# Tuning a helical minibinder against a Rathayibacter IrrE-like domain

An exposed isoleucine sits in the middle of this site, on a helix of the IrrE N-terminal-like domain-containing protein from an unclassified Rathayibacter. The binder is a 63-residue, two-helix miniprotein. None of these designs has been made or assayed, so structures and binding effects alike are predictions.

Target: MVVLVKDAAREAAVSTVAAFWRGGVPVDPYAVAKNLGIRVFERSLPEGTSGFIRKLVHEDAEVYLETSHSKLRKRFTLAHEIGHYIERTEIQDKPDEDFGFVEKRGGRTDVHEFFANEFAANLLMPEEAIRSAYKRERNAILLAAEFQVSVSAMRLRLDKLRLLE

Starting binder: MDWENLTDDEKAEIAFVLKQMAKWIKRLRRNFRIARETGDEELYERTKRQARRLRKAYEVHLQ

The isoleucine is target I141, which meets binder F16, V17, Q20 and W24 from helix 1 and H61 from helix 2. The starting binder is the current lead until something beats it.

## Design 1: Q20->M

Against the current lead, the Q20->M variant is predicted to lose heavily on affinity. Binder Q20 rests against target I141, and with methionine no reliable pose emerges. A greasy side chain ought to suit isoleucine, so the contacts don't explain this.

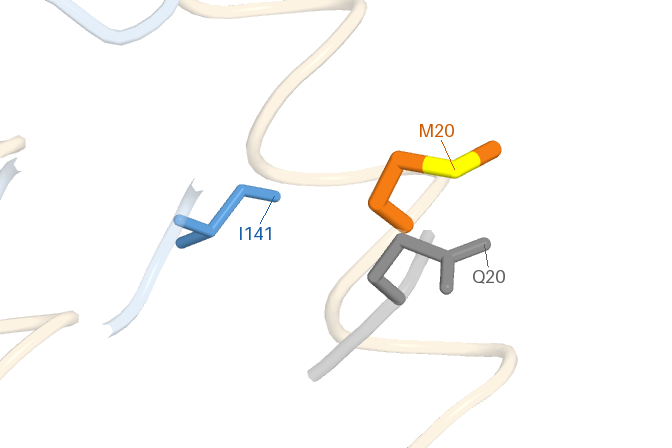
Q20->M beside target I141, with the old side chain gray, the new one orange and target residues blue. Each close-up shows one of several predicted models, with close polar atoms joined by dashes; only those that persist from model to model count as bonds in the text.

## Design 2: K11->R

For the K11->R variant, predicted affinity holds about steady. Neither residue at this helix 1 position keeps hold of the target, and the charge is unchanged.

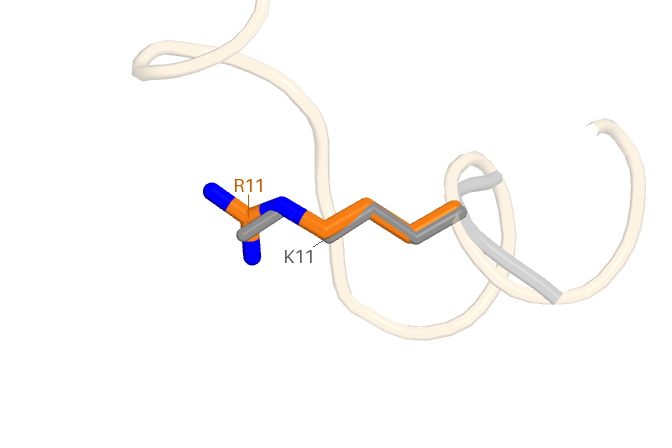
K11->R, with no target residue near enough to draw.

## Design 3: F16->V

What F16->V does, basically, is leave predicted binding as it was. The binder's ring leans on target I141 and the shorter valine makes no lasting contact, so that interaction looks dispensable. The lead keeps F16.

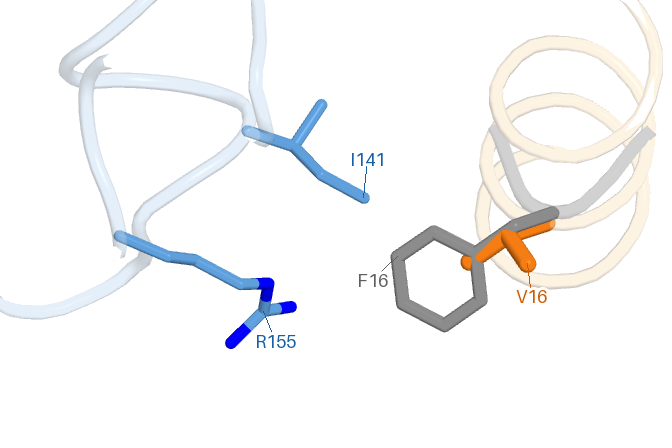
F16->V with target I141 and R155.

## Design 4: D2->E, F16->Y, R53->G, A57->L

Against the current lead, this variant loses badly on predicted affinity. It has no dependable pose. In helix 2, glycine removes binder R53's salt bridge to target E137, and leucine may crowd the spot where A57 grazes target I141, L142 and A145. Tyrosine adds a hydroxyl near I141, while binder D2 has no contact to lose. No single replacement can be blamed.

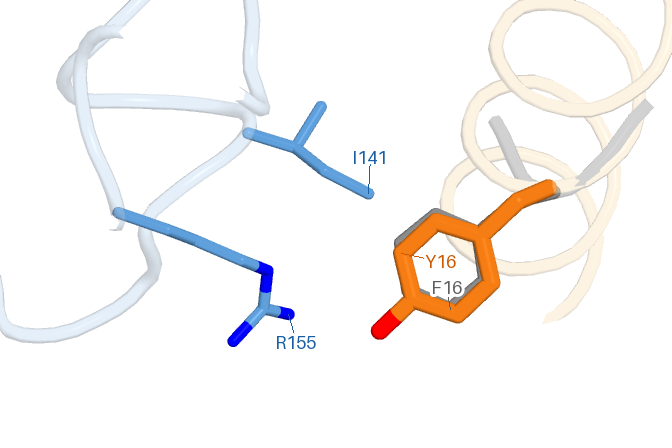
F16->Y near target I141 and R155, with the variant laid onto the earlier pose.

## Design 5: V60->L

For the V60->L variant, predicted affinity declines sharply. Binder V60, in helix 2, nestles against target L72, A145 and Q148, whereas leucine yields no convincing complex. Both are hydrophobic, so the trouble is probably size or shape.

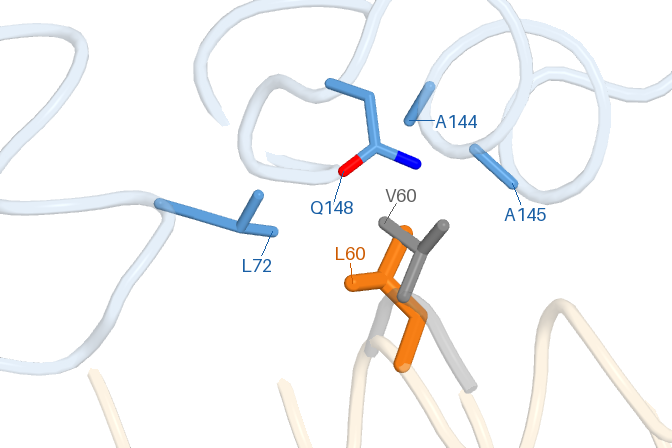
V60->L among target L72, A144, A145 and Q148.

## Design 6: D2->A, E13->M, F16->I, R53->W

What these replacements do, basically, is cut predicted binding drastically. The binder finds no settled position. Its E13, in helix 1, normally lies against target S150 and V151 and hydrogen-bonds to the V151 and S152 backbone and to the S152 side chain. Methionine can't reproduce that, and tryptophan can't form R53's salt bridge. Both are likelier suspects than the changes at 2 and 16, though neither is isolated.

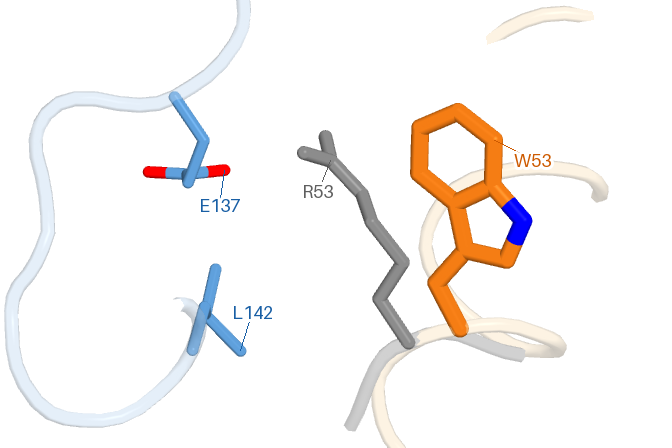
R53->W near target E137 and L142, with the variant laid onto the earlier pose.

## Design 7: L6->P, E10->A, E13->M, A57->G

Against the current lead, this variant is expected to lose on affinity. Binder A10 gives up E10's salt bridge to target R73, and P6 loses L6's light touch on S70. The binder docks differently, with M13 against target V5, V111, H112 and F115, and G57 brushing V3, L4 and D7. Removing both glutamates may be what frees it to move.

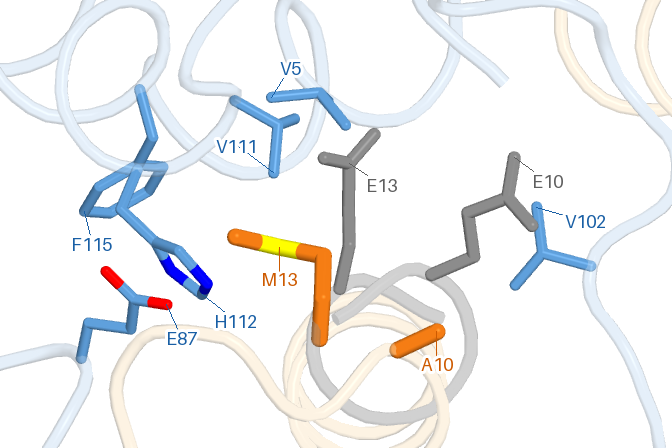
E13->M and E10->A with target V5, E87, V102, V111, H112 and F115, the old binder laid onto the new pose.

## Design 8: L28->V, E45->Q, K56->L, H61->F

For this variant, predicted affinity improves. Binder H61 lay against target A144 and A145 and hydrogen-bonded to the I141 backbone. Phenylalanine gives up that bond but fills a wider hydrophobic pocket of L72, I141, A144, A145 and V151. Binder L56 settles onto A145, which lysine only skimmed, while positions 28 and 45 stay out of contact.

Better nonpolar packing is the likely reason, but the credit can't be divided. Elsewhere, binder E10 gains a hydrogen bond to target S70, and E13 loses its bond to the S152 side chain. This becomes the current lead, with all four replacements.

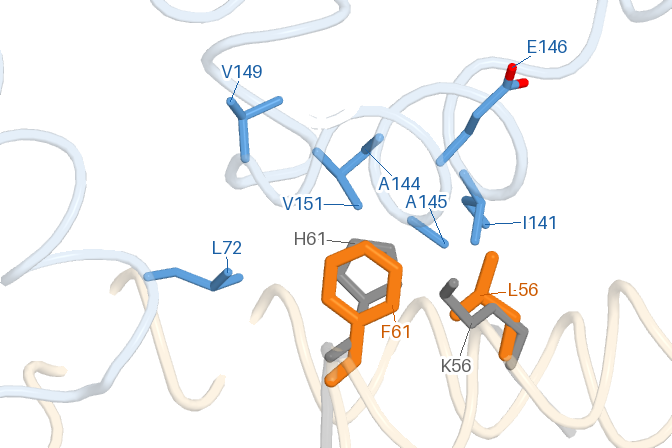
H61->F and K56->L with target L72, I141, A144, A145, E146, V149 and V151.

## Design 9: E10->Q, F16->M, R53->K, L54->F

What this set does, basically, is reduce predicted binding. Binder K53 keeps the salt bridge to target E137, and F54 presses closer to L142. But Q10 drops the bond to S70, and M16 trades I141 for V151 while staying against R155. Binder N5, V17 and V60 also slip off target S68, I141 and Q148, respectively. The scattered losses seem to outweigh the new packing.

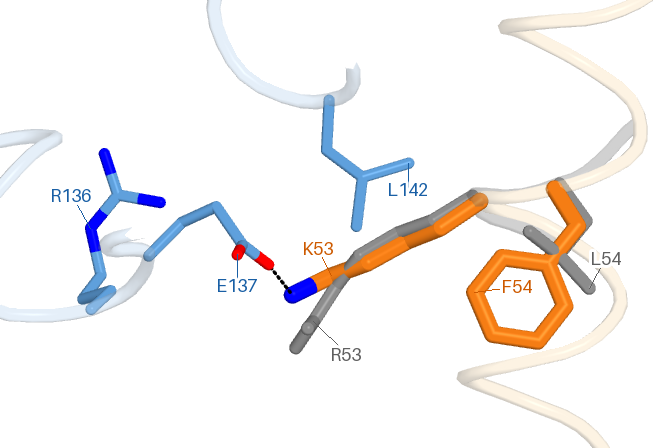
R53->K and L54->F with target R136, E137 and L142.

## Design 10: R52->Q

Against the current lead, the R52->Q variant roughly ties on predicted affinity. Neither side chain at this helix 2 position engages the target, so the charge seems to matter little. R52 stays.

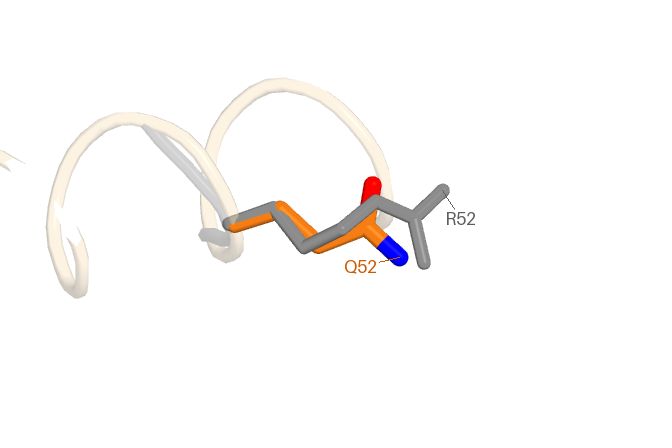
R52->Q, with no target residue close enough to show.

## Design 11: E10->Q

For the E10->Q variant, predicted affinity declines steeply. Binder E10 hydrogen-bonds to target S70, and glutamine leaves no trustworthy pose. An amide can hydrogen-bond too, so the missing negative charge near target R73 may be the issue. The contacts don't say why design 9, which includes this replacement, suffers less.

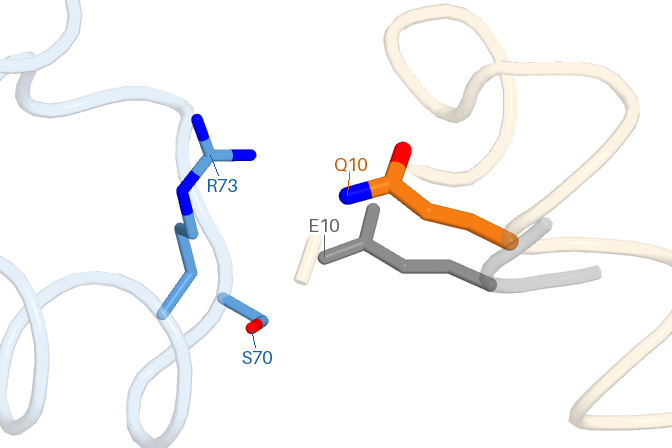
E10->Q with target S70 and R73.

## Design 12: M1->L

What M1->L does, basically, is leave predicted binding about where it was. The binder's first residue makes no persistent target contact either way, and M1 stays.

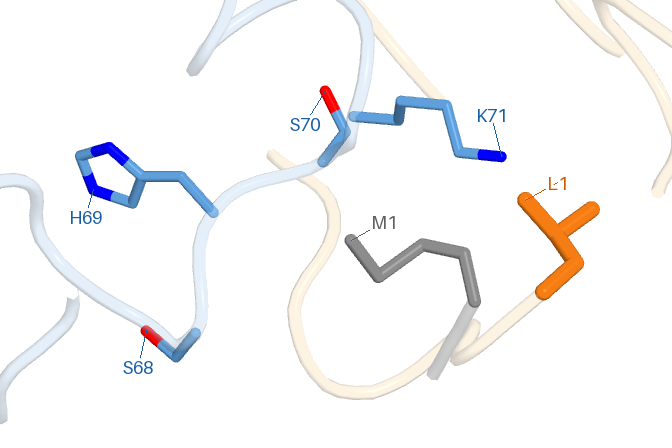
M1->L near target S68, H69, S70 and K71.

## Design 13: W24->M

Against the current lead, the W24->M variant is predicted to win on affinity. Binder W24 covers target N139, I141 and L142, and methionine keeps just the hydrophobic pair. Binder E13 regains its bond to the S152 side chain, and R53 adds one to the target's R136 backbone. The slimmer, flexible side chain may let the binder seat better. This is the new lead.

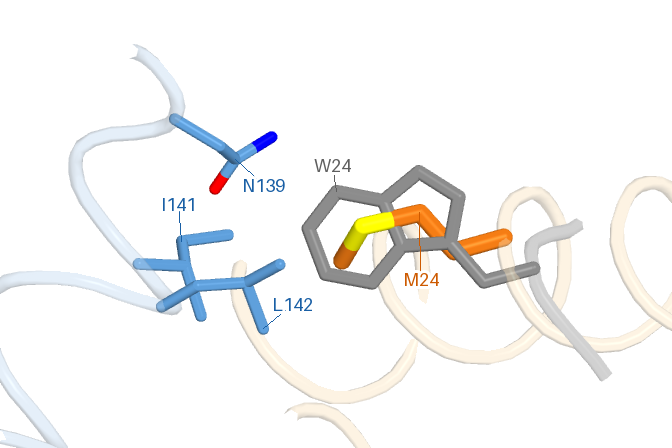
W24->M with target N139, I141 and L142.

## Design 14: F61->Y

For the F61->Y variant, predicted affinity falls a long way. Binder Y61 still touches target L72 and V151 but loses I141, A144 and A145. The snug, largely nonpolar pocket apparently can't accommodate the extra hydroxyl.

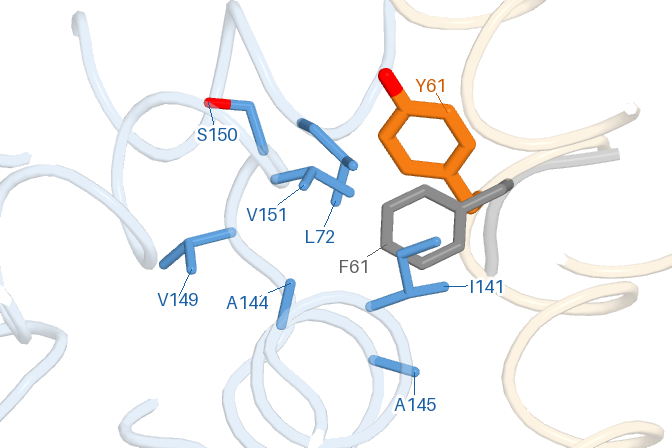
F61->Y with target L72, I141, A144, A145, V149, S150 and V151.

## Design 15: N5->L, E13->D, M24->Q, L54->I

What these replacements do, basically, is weaken predicted binding severely. No credible pose remains. Binder D13 keeps the charge but may be too short to reach target V151 and S152, and Q24 puts an amide against I141 and L142. Binder N5's contact with S68 and L54's slight one with L142 are at stake too, so the cause stays open.

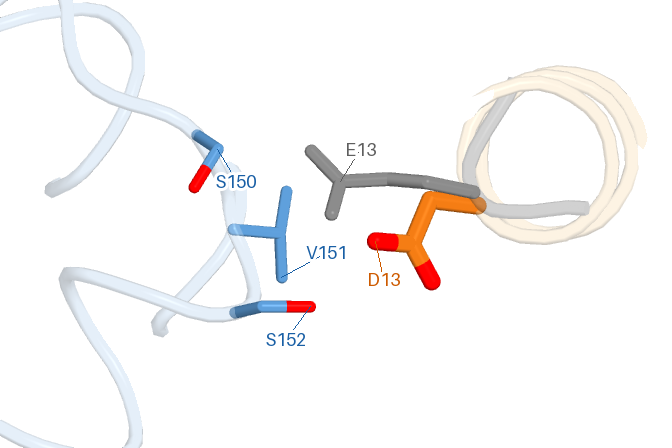
E13->D near target S150, V151 and S152, with the variant laid onto the earlier pose.

## Design 16: E13->F

Against the current lead, the E13->F variant loses by a wide margin on predicted affinity. The ring can't accept the hydrogen bonds from target V151 and S152, and the binder relocates, putting F13 against target V5, E87, V111, H112 and F115. This echoes design 7 and suggests that E13 anchors the pose.

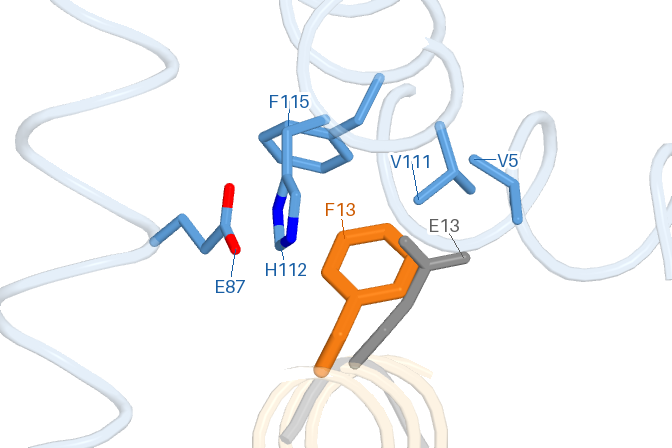
E13->F with target V5, E87, V111, H112 and F115, the old binder laid onto the new pose.

## Design 17: M24->E, L56->S, V60->W, F61->V

For this variant, predicted affinity plunges. No well-defined complex forms. Binder E24 brings charge to target I141 and L142, S56 offers A145 less nonpolar surface, W60 is bulky for the space by L72, and V61 probably underfills the pocket. Any of them could contribute.

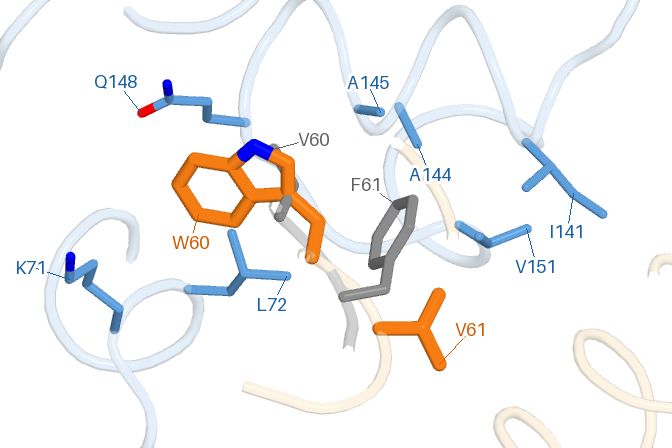
F61->V and V60->W with target K71, L72, I141, A144, A145, Q148 and V151.

## Design 18: L6->H, E10->V, A57->V, V60->T

What this combination does, basically, is reduce predicted binding greatly. The pose shifts and new contacts appear: binder H6 meets target F76, W3 reaches F76, N117 and E118, and V57 presses on I141 and L142. Binder T60 keeps L72 and A145 and hydrogen-bonds to Q148.

Meanwhile V10 loses target S70, N5 leaves S68, and E13 and R53 lose their backbone bonds to S152 and R136. The new contacts apparently don't make up for those.

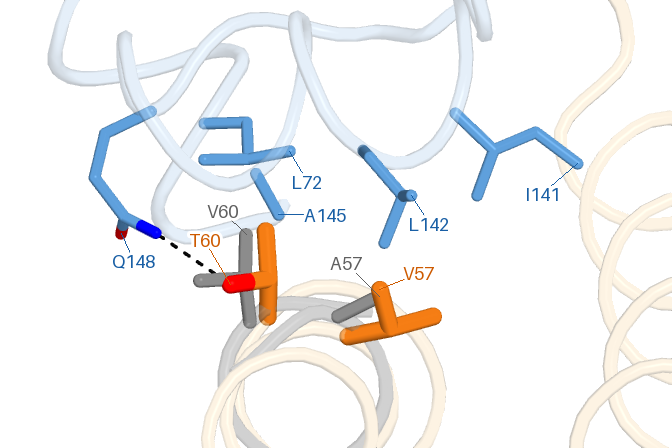
V60->T and A57->V with target L72, I141, L142, A145 and Q148.

## The best design

Design 13 comes out on top, with a confidently modelled interface and far better predicted binding than the start. It carries W24->M, L28->V, E45->Q, K56->L and H61->F.

Final binder: MDWENLTDDEKAEIAFVLKQMAKMIKRVRRNFRIARETGDEELYQRTKRQARRLRLAYEVFLQ

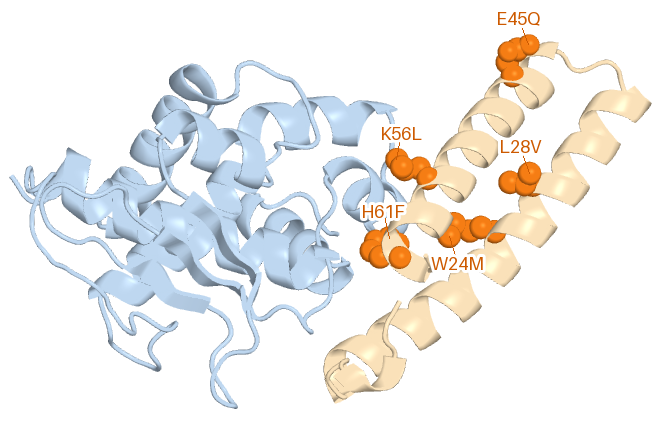
The final complex, with the target pale blue, the binder pale orange and side chains that differ from the start as orange spheres.

## What this target wants

The predictions favor a closely fitted hydrophobic center around target I141, L142 and A145. On the binder, that means phenylalanine rather than tyrosine at 61, valine rather than leucine at 60, and methionine over tryptophan at 24. L56 and V17 extend that surface, though neither is tested alone, and Q20 is best kept despite its nonpolar neighbor.

Around the center, they favor E13 against target S150 to S152, E10 near S70 and R73, and probably a positive residue at 53 facing E137. Binder positions 1, 11, 16 and 52 each tolerate the single replacement tried alone there. Avoid replacing either glutamate, adding bulk at 60, or putting a hydroxyl on the ring at 61.